This site poses a mixed chemical problem: a binder must cover exposed hydrophobic side chains, pair with the backbone of open strand edges, and accommodate the acids and lysines around them. The target is a DUF4265 domain-containing protein from Bacteroidota, possibly a single domain of it.

Target sequence: MSESKIMLAYRNDEGSVNIESVWATKEGEFYRINNIPFFTSNIALNDLIKAKENNGALYYDDLVEASGHSTVQIVFLQKDALKGVTEQLEKFGCGWEGSHLKYLISVDIPANVDYAPIKSYLVNAEEQEVLSYKEACLEHKY

Starting minibinder, 69 residues: MIEKLEAEIFELIGDKPVEAVYRQGGPGEEYSTREEFYESQEEISEKQERIAELIALLFKAIKEEEKQQ

Computed backbone of the complex, before any changes:
């Protein structure tokens, strides 16, 4: 099964800017997201989306069906905490990806994983100035 | 303020869209193991450090704006 690269755009006062790309698997006329975004909001792993082709590239168009996964984006303030935090996130049942930007990771919280203890962990780590986080896409109930 | 932080960040990052250099089982990764990825995080330039600082400020600004809703 082949993957397609989907461009994710950020809009500013000067127009749209393509800020990141993710891989997706084509499913009929739609695409299933197979990467965890590092900056873009409201996108989660396994979301089913529409993409629009323009000049040989695919661009995110619209959400078709939410997967129920959530996305958290984390930048570390203390580099020596990165290994311990990623290992703890894995113990919670999360996946994560590393970007080419230092200290920046993206986190997938599967739909069947309880977010409440993860949120408490992140709040505490942020209060200790270990990291800063963004709840990019919250599809969980907690 | 959020737009200004984002503009400053992406000016420093440059032309290439952000993408994963480490993921389990996916294409386009630069590092094949988590240990290689962790090791890559030990050295950071002044520019890369500034980018991380700006991202932290961005995340804080976003959360502050959300409280006003």
């Amino acid at each position: 099964m082949s993957e397609s690269k989907i461009m994710l755009a950020y809009r500013n006062d000067e127009g749209s800017v393509n800020i990141e790309s993710v891989w997706a698997t084509k499913e009929g006329e739609f695409y299933r997201i197979n990467n965890i975004p590092f900056f873009t909001s409201n996108i989660a792993l396994n979301d089913l989306i529409k993409a629009k082709e323009n000049n040989g590239a695919l661009y995110y168009d619209d959400l078709v069906e939410a997967s129920g996964h959530s996305t958290v984006q984390i930048v570390f303030l203390q580099k020596d905490a990165l290994k311990g935090v990623t290992e703890q996130l894995e113990k919670f049942g999360c996946g994560w990806e590393g970007s080419h930007l230092k200290y920046l990771i993206s986190v997938d919280i599967p739909a069947n994983v309880d977010y409440a203890p993860i949120k408490s962990y992140l709040v505490n780590a942020e209060e200790q100035e270990v990291l800063s986080y963004k709840e990019a896409c919250l599809e969980h109930k907690y | 303020m959020i737009e200004k932080l984002e503009a400053e960040i992406f000016e420093l990052i440059g032309d290439k869209p952000v993408e994963a250099v480490y993921r389990q089982g996916g294409p386009g990764e630069e590092y094949s193991t988590r240990e290689e990825f962790y090791e890559s995080q030990e050295e950071i330039s002044e520019k890369q450090e500034r980018i991380a600082e700006l991202i932290a400020l961005l995340f804080k600004a976003i959360k502050e704006e959300e409280k006003q809703q």

All structures here are predictions, and every change in binding is computed by a model, not measured. The binder begins with helix 1, followed by a long loop running along the target's strands, then helices 2 and 3. Mutations always refer to the binder. Each variant is compared with the incumbent, the best design so far.

## Variant 1: E11S

Glu11, in binder helix 1, has no persistent contact with the target. E11S is predicted to be a wash. Serine makes no lasting contact either, and the starting design remains the incumbent.

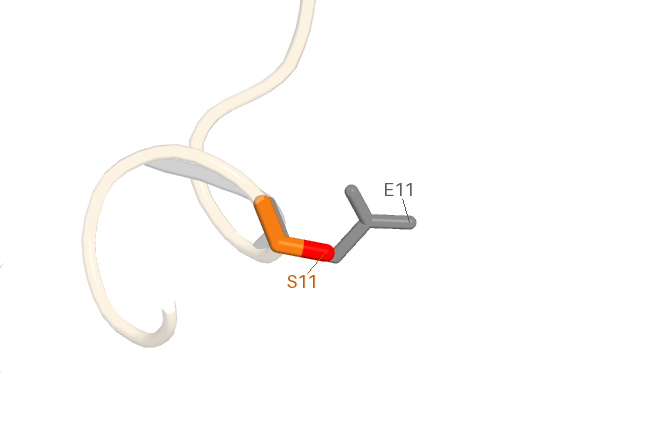
E11S, with no target residue near enough to draw; close-ups show the old side chain in gray, the new in orange and target residues in blue. These views use one predicted model apiece and draw its polar contacts as dashes; the text goes by what most predictions agree on, which may be fewer bonds.

## Variant 2: E6D/E42F

Glu6, in helix 1, hydrogen-bonds to and rests against target Tyr10, while Glu42, in helix 2, grazes target Lys79. Swap in E6D/E42F and predicted binding matches the incumbent's. The shorter Asp6 hardly reaches Tyr10, whereas Phe42 lies against target Lys79 and Asp80. A loss and a gain may cancel, or neither may matter much.

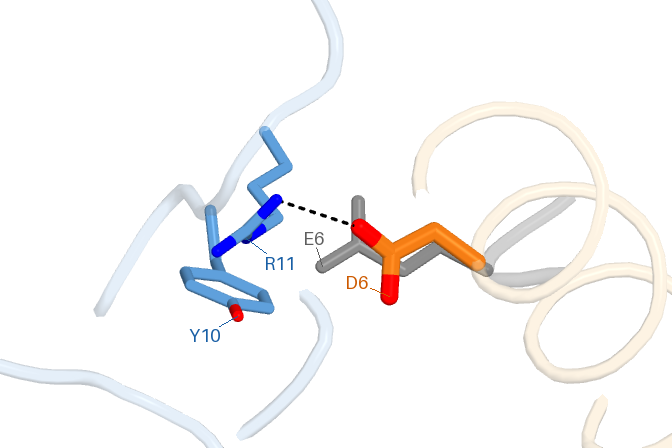
E6D beside target Tyr10 and Arg11.

## Variant 3: F59M

Phe59, in helix 3, covers target Gln73, Ile74, Val75, Leu104, Ser132, Tyr133 and Lys134. The model places F59M level with the incumbent. Methionine keeps all these neighbors except Leu104, suggesting that a large, flexible side chain can stand in for the ring.

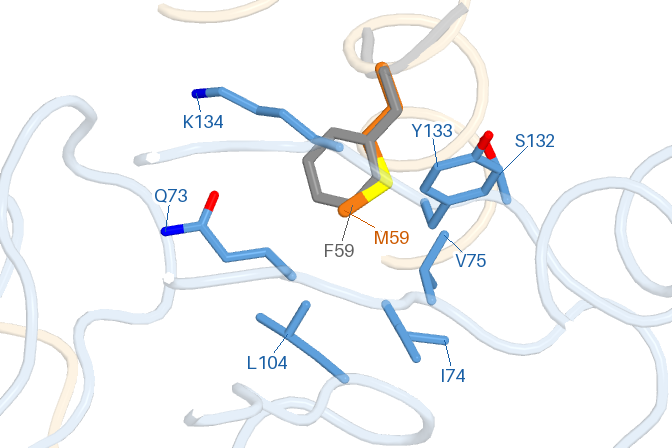
F59M among target Gln73 to Val75, Leu104 and Ser132 to Lys134.

## Variant 4: R23H/Q41K

Loop residue Arg23 forms a salt bridge with target Glu97 and a hydrogen bond to the backbone of target Asn34. Gln41, in helix 2, lies against target Lys102 and bonds to the backbone of Tyr103. With R23H/Q41K installed, the binder is predicted to be inferior. His23 still touches Glu97 but loses both polar links, and Lys41 finds no stable partner, perhaps repelled by Lys102. Either mutation could be responsible.

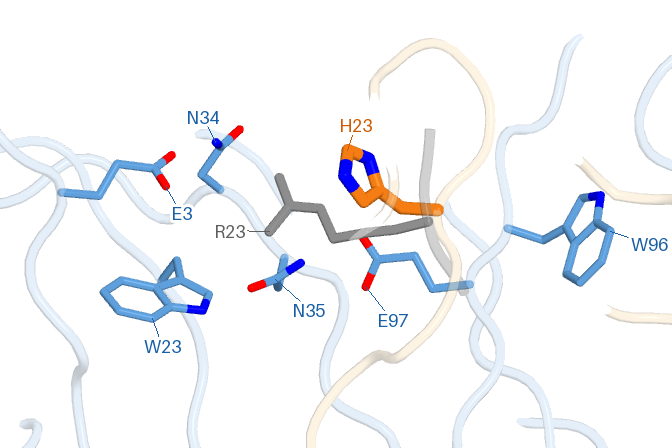
R23H with target Glu3, Trp23, Asn34, Asn35, Trp96 and Glu97.

## Variant 5: I55F

Ile55, in helix 3, sits on a hydrophobic patch of target Phe39, Val75 and Leu104. I55F is a probable wash in the model. The ring also reaches target Leu101, but binder Val18 loses contact with Phe39. The extra bulk seems to redistribute the packing without improving it.

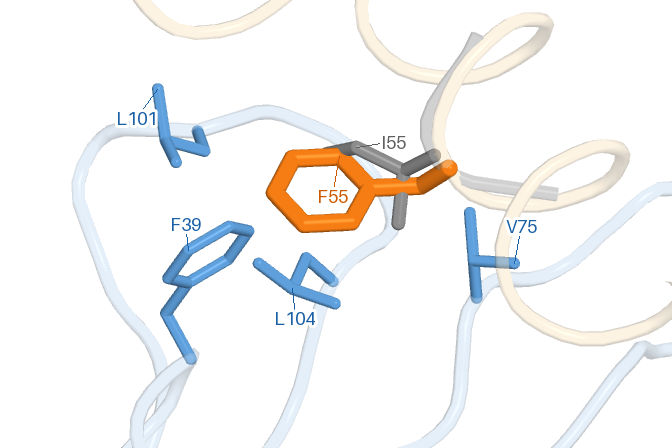
I55F with target Phe39, Val75, Leu101 and Leu104.

## Variant 6: A20W/S40E

Loop residue Ala20 touches target Phe38, and the backbone of Ser40, in helix 2, hydrogen-bonds to target Lys102. Swap in A20W/S40E and the binder is expected to bind much like the incumbent. Trp20 adds packing and a hydrogen bond with target Asn35, while Glu40 adds a salt bridge to Lys102. These may merely repay the cost of taking polar groups out of water.

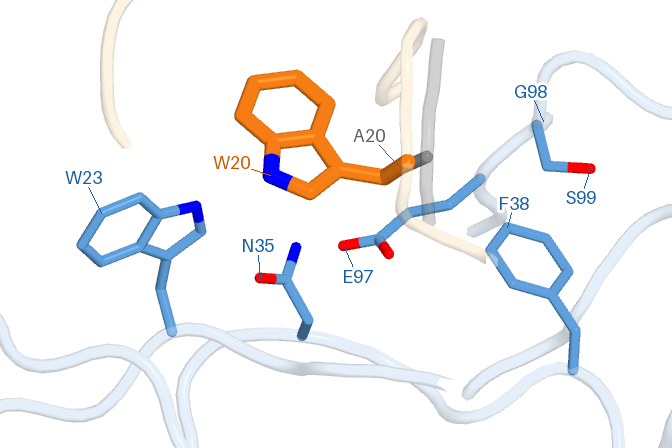
A20W near target Trp23, Asn35, Phe38 and Glu97 to Ser99.

## Variant 7: P17I/A20P

In the loop, Pro17 rests on target Met7 and Glu20, and Ala20 on target Phe38. The model ranks P17I/A20P above the incumbent, and both mutations are carried forward. Ile17 extends its contacts to target Ile19 and Ser21, while Pro20 adds target Trp23 and Asn35.

Branched isoleucine suits an extended backbone, plausibly helping beside binder Val18, which pairs with the target strand. Proline may stiffen the loop over the aromatic surface. Neither mutation is tested alone, so the credit belongs to the pair.

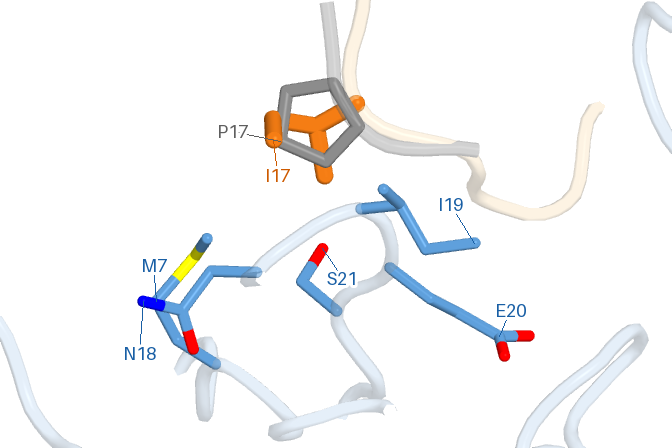
P17I against target Met7 and Asn18 to Ser21.

## Variant 8: Q24K/F59H

Loop residue Gln24 only brushes target Glu90, Gly95 and Trp96, while Phe59 spans the target strands at Gln73 to Val75 and Ser132 to Lys134. With Q24K/F59H installed, the binder is predicted to be equivalent. Lys24 has no lasting contact. His59 gives up Gln73 and Val75 but hydrogen-bonds to target Ser132, which may offset the reduced coverage.

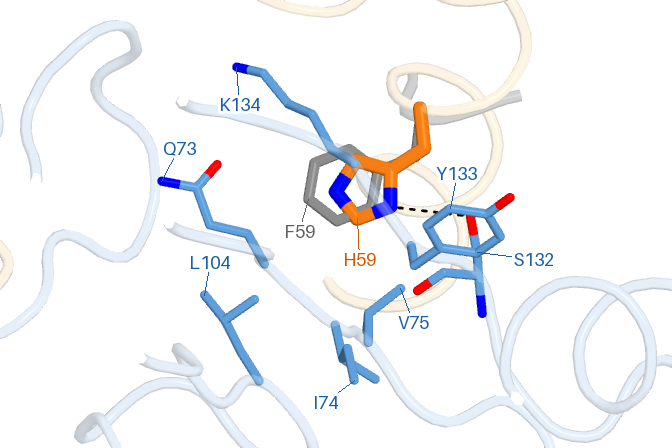
F59H with target Gln73 to Val75, Leu104 and Ser132 to Lys134.

## Variant 9: I17V/F59N

Ile17 lies along target Met7 and Ile19 to Ser21, and Phe59 covers its patch around target Val75 and Tyr133. I17V/F59N is a probable impairment in the model. Val17 keeps the same neighbors, but Asn59 retains only packing on Tyr133, plus a hydrogen bond to target Ser132. Since methionine and histidine cover more and are tolerated, lost coverage at 59 is the likelier cause, though valine may contribute.

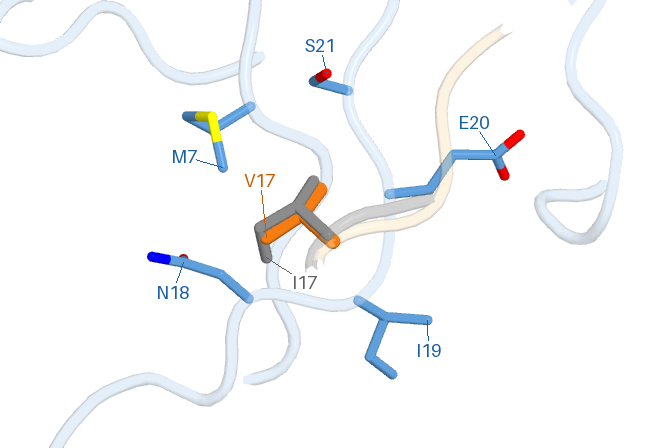
I17V against target Met7 and Asn18 to Ser21.

## Variant 10: Q41E

Gln41 nestles against target Leu82 and Lys102 and hydrogen-bonds to the backbone of Tyr103. Swap in Q41E and the predicted binding is weaker. Glu41 loses these contacts and only skims target Lys79. Glutamate has nearly the same shape but cannot donate a hydrogen bond. Lysine also failed to hold this spot, so the site appears to favor a neutral amide over either charge.

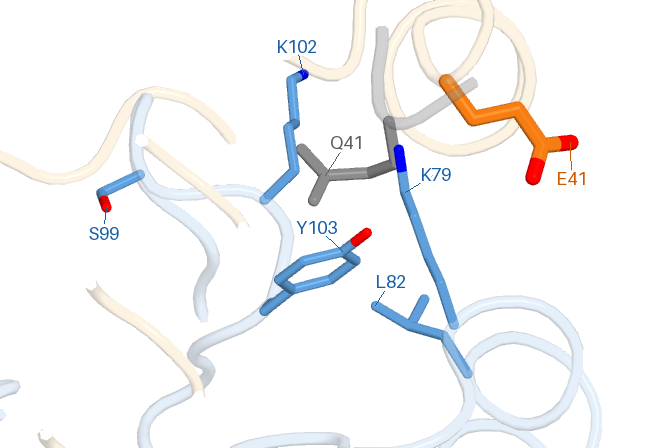
Q41E with target Lys79, Leu82, Ser99, Lys102 and Tyr103.

## Variant 11: K16R/K60H

Loop residue Lys16 leans on target His100, and Lys60, in helix 3, is at the fringe of target Ser132. The calculation puts K16R/K60H level with the incumbent. Each replacement reproduces the old contact, as might be expected at a permissive rim.

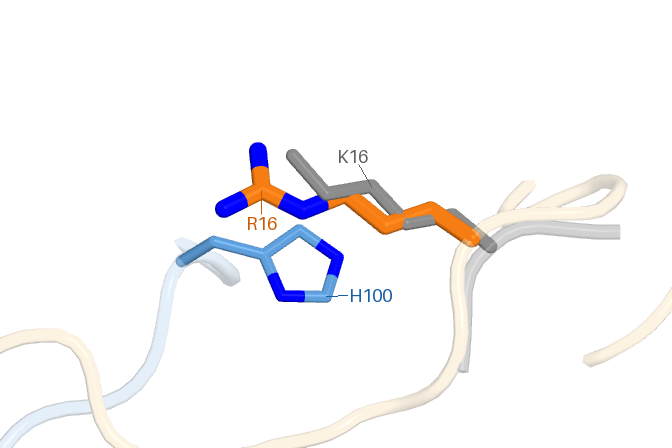
K16R beside target His100.

## Variant 12: Q24N

Gln24 makes only glancing contact with target Glu90, Gly95 and Trp96. With Q24N installed, the model expects an equivalent binder. The shorter amide has no consistent partner, suggesting that the glutamine side chain contributes little.

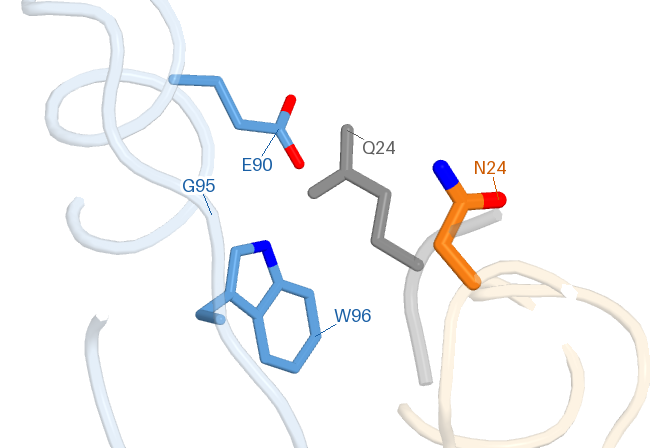
Q24N near target Glu90, Gly95 and Trp96.

## Variant 13: K63R

Lys63, in helix 3, forms a salt bridge with target Glu126, lies against Tyr133 and hydrogen-bonds to its backbone. K63R is a predicted wash. Arginine preserves all of these interactions, so either long, positive side chain seems to serve.

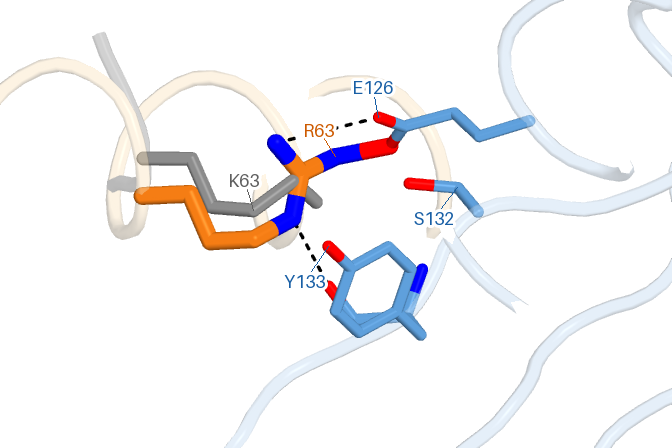
K63R with target Glu126, Ser132 and Tyr133.

## Variant 14: E3Y

Binder Glu3, in helix 1, touches target Asn12, Asp13 and Glu14, with its negative charge close to that of Asp13. Swap in E3Y and computed binding stays about the same. Tyrosine removes the like-charge pairing but touches only Asp13. The repulsion may be mild at this edge, or its relief offset by lost packing.

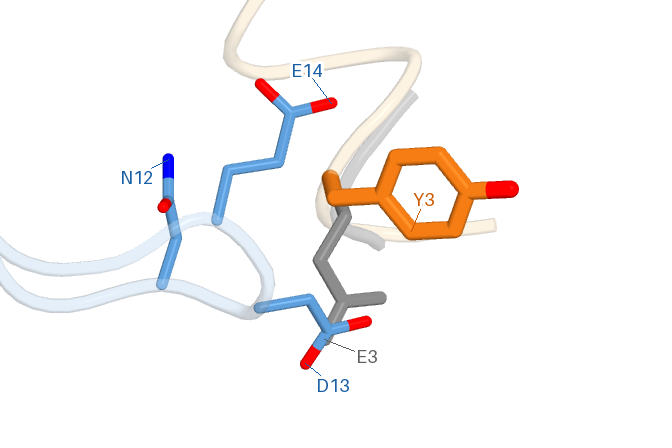
E3Y beside target Asn12, Asp13 and Glu14.

## Variant 15: E6L

Glu6 now packs against and hydrogen-bonds to both target Tyr10 and Asn12. The model ranks E6L below the incumbent. Leu6 keeps only the packing on Tyr10, and binder Glu3 and Ile9 also lose contacts. Aspartate was tolerated in an earlier pair while hardly reaching Tyr10, so the preference may be for polar or acidic character more than for one particular bond.

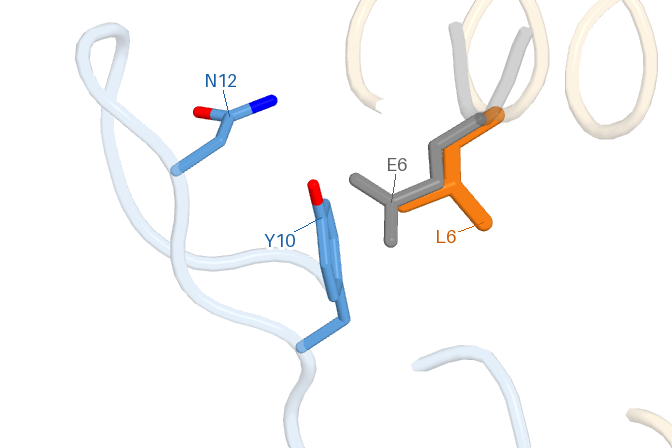
E6L with target Tyr10 and Asn12.

## Variant 16: Q24P

Gln24 still sits loosely beside target Glu90, Gly95 and Trp96. With Q24P installed, the binder is predicted to be superior, and it becomes the incumbent. Pro24 itself only brushes target Trp96 and Glu97. Nearby, however, binder Tyr22 gains packing on Glu97, Pro27 meets target Glu3, and Tyr31 hydrogen-bonds to target Trp23, while helix 1 sheds some contacts. As lysine and asparagine brought no gain here, proline probably acts by restraining the loop in a shape that positions its neighbors.

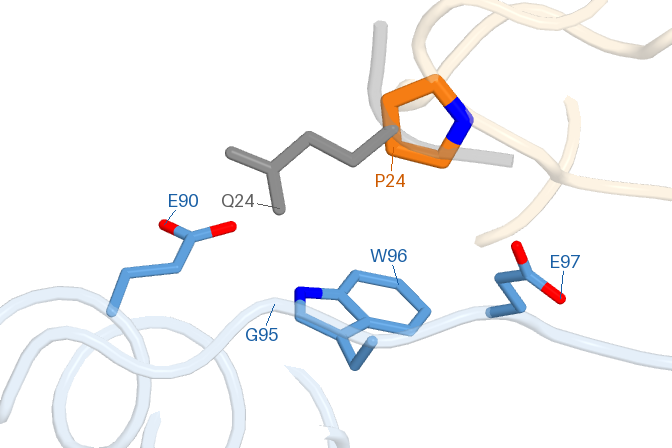
Q24P near target Glu90 and Gly95 to Glu97.

## Variant 17: E30K/A52I

Loop residue Glu30 has no regular target partner, and Ala52, in helix 3, touches target Tyr103. E30K/A52I is a probable impairment by prediction. Lys30 remains unengaged and Ile52 adds target Val75, but the recently gained contacts of binder Tyr22 and Tyr31 disappear. The charge reversal may unsettle the loop, or the added bulk may shift helix 3; the pair leaves this unresolved.

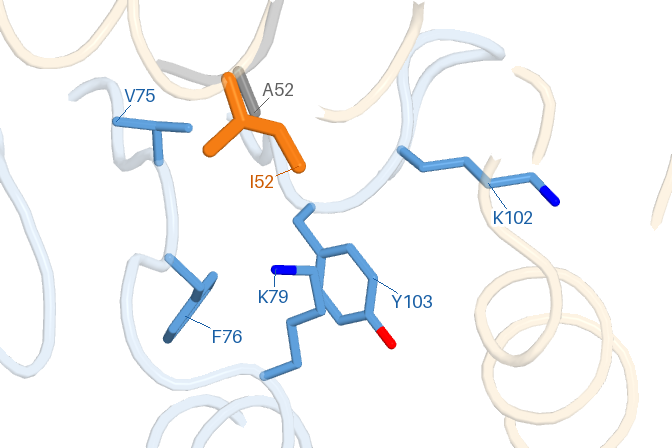
A52I with target Val75, Phe76, Lys79, Lys102 and Tyr103.

## Variant 18: E11S

Glu11 has no persistent target contact in the current incumbent. Swap in E11S and the binder is predicted to be weaker, although this mutation was neutral in the starting design. Ser11 is also unengaged, while binder Ile9 loses target Phe39 and binder Tyr22 loses target Glu97. Local contacts do not explain the result. Serine's lower helix propensity might matter more in this background.

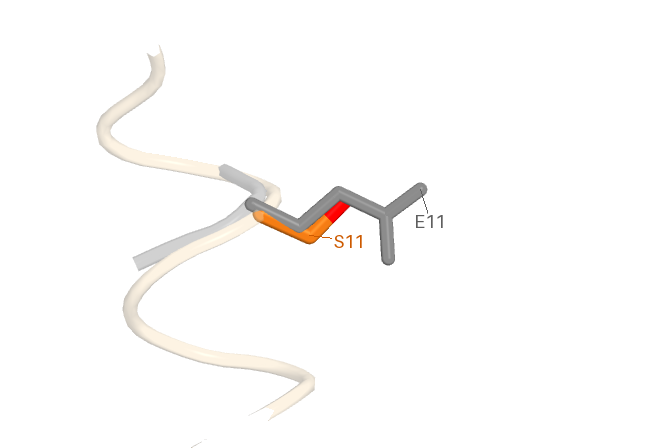
E11S, with no target residue near enough to draw.

## What the target favors

The best design is variant 16, carrying P17I/A20P/Q24P. Its predicted binding is far better than that of the start, and its interface is modelled with confidence.

Final sequence: MIEKLEAEIFELIGDKIVEPVYRPGGPGEEYSTREEFYESQEEISEKQERIAELIALLFKAIKEEEKQQ

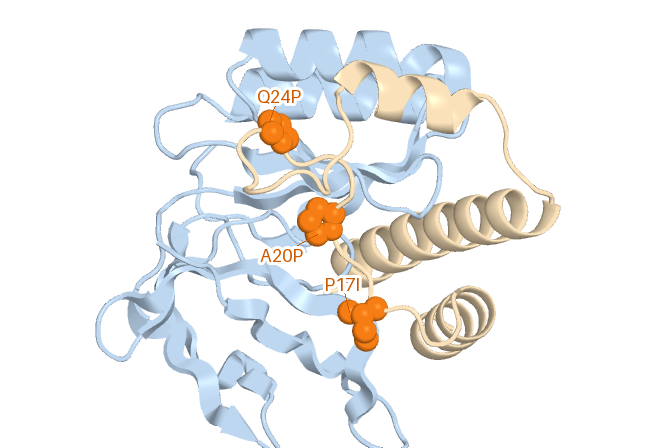
The final complex, with the target in pale blue, the binder in pale orange and the side chains that differ from the start as orange spheres.

The predictions favor a well-shaped binder loop along the target's strand edges. Binder Val18 pairs by backbone with target Ile19 and Ser21, and binder Val21 and Tyr22 with target Gly98. All the retained mutations flank these anchors: a branched hydrophobe at 17 together with proline at 20, and proline at 24.

On the helices, the model favors hydrophobic coverage. Binder Phe37 and Tyr38, never varied, cover target Trp96. Position 55 takes isoleucine or phenylalanine against target Phe39, Val75 and Leu104, and position 59 appears to need the reach of phenylalanine, methionine or histidine.

The favored polar residues are glutamine at binder position 41 for the backbone of target Tyr103, an acid at 6 near target Tyr10, and lysine or arginine at 63 for target Glu126. Arg23 is also worth keeping, though it was only replaced in a pair; in the final model its salt bridge is with target Glu3.

The predictions argue against a charge at 41, leucine at 6, serine at 11 in the final background and, less certainly, a small polar residue at 59 or the E30K/A52I pair. Added bulk at 55 or an added salt bridge at 40 brings no computed gain, so a new contact does not by itself make a better design.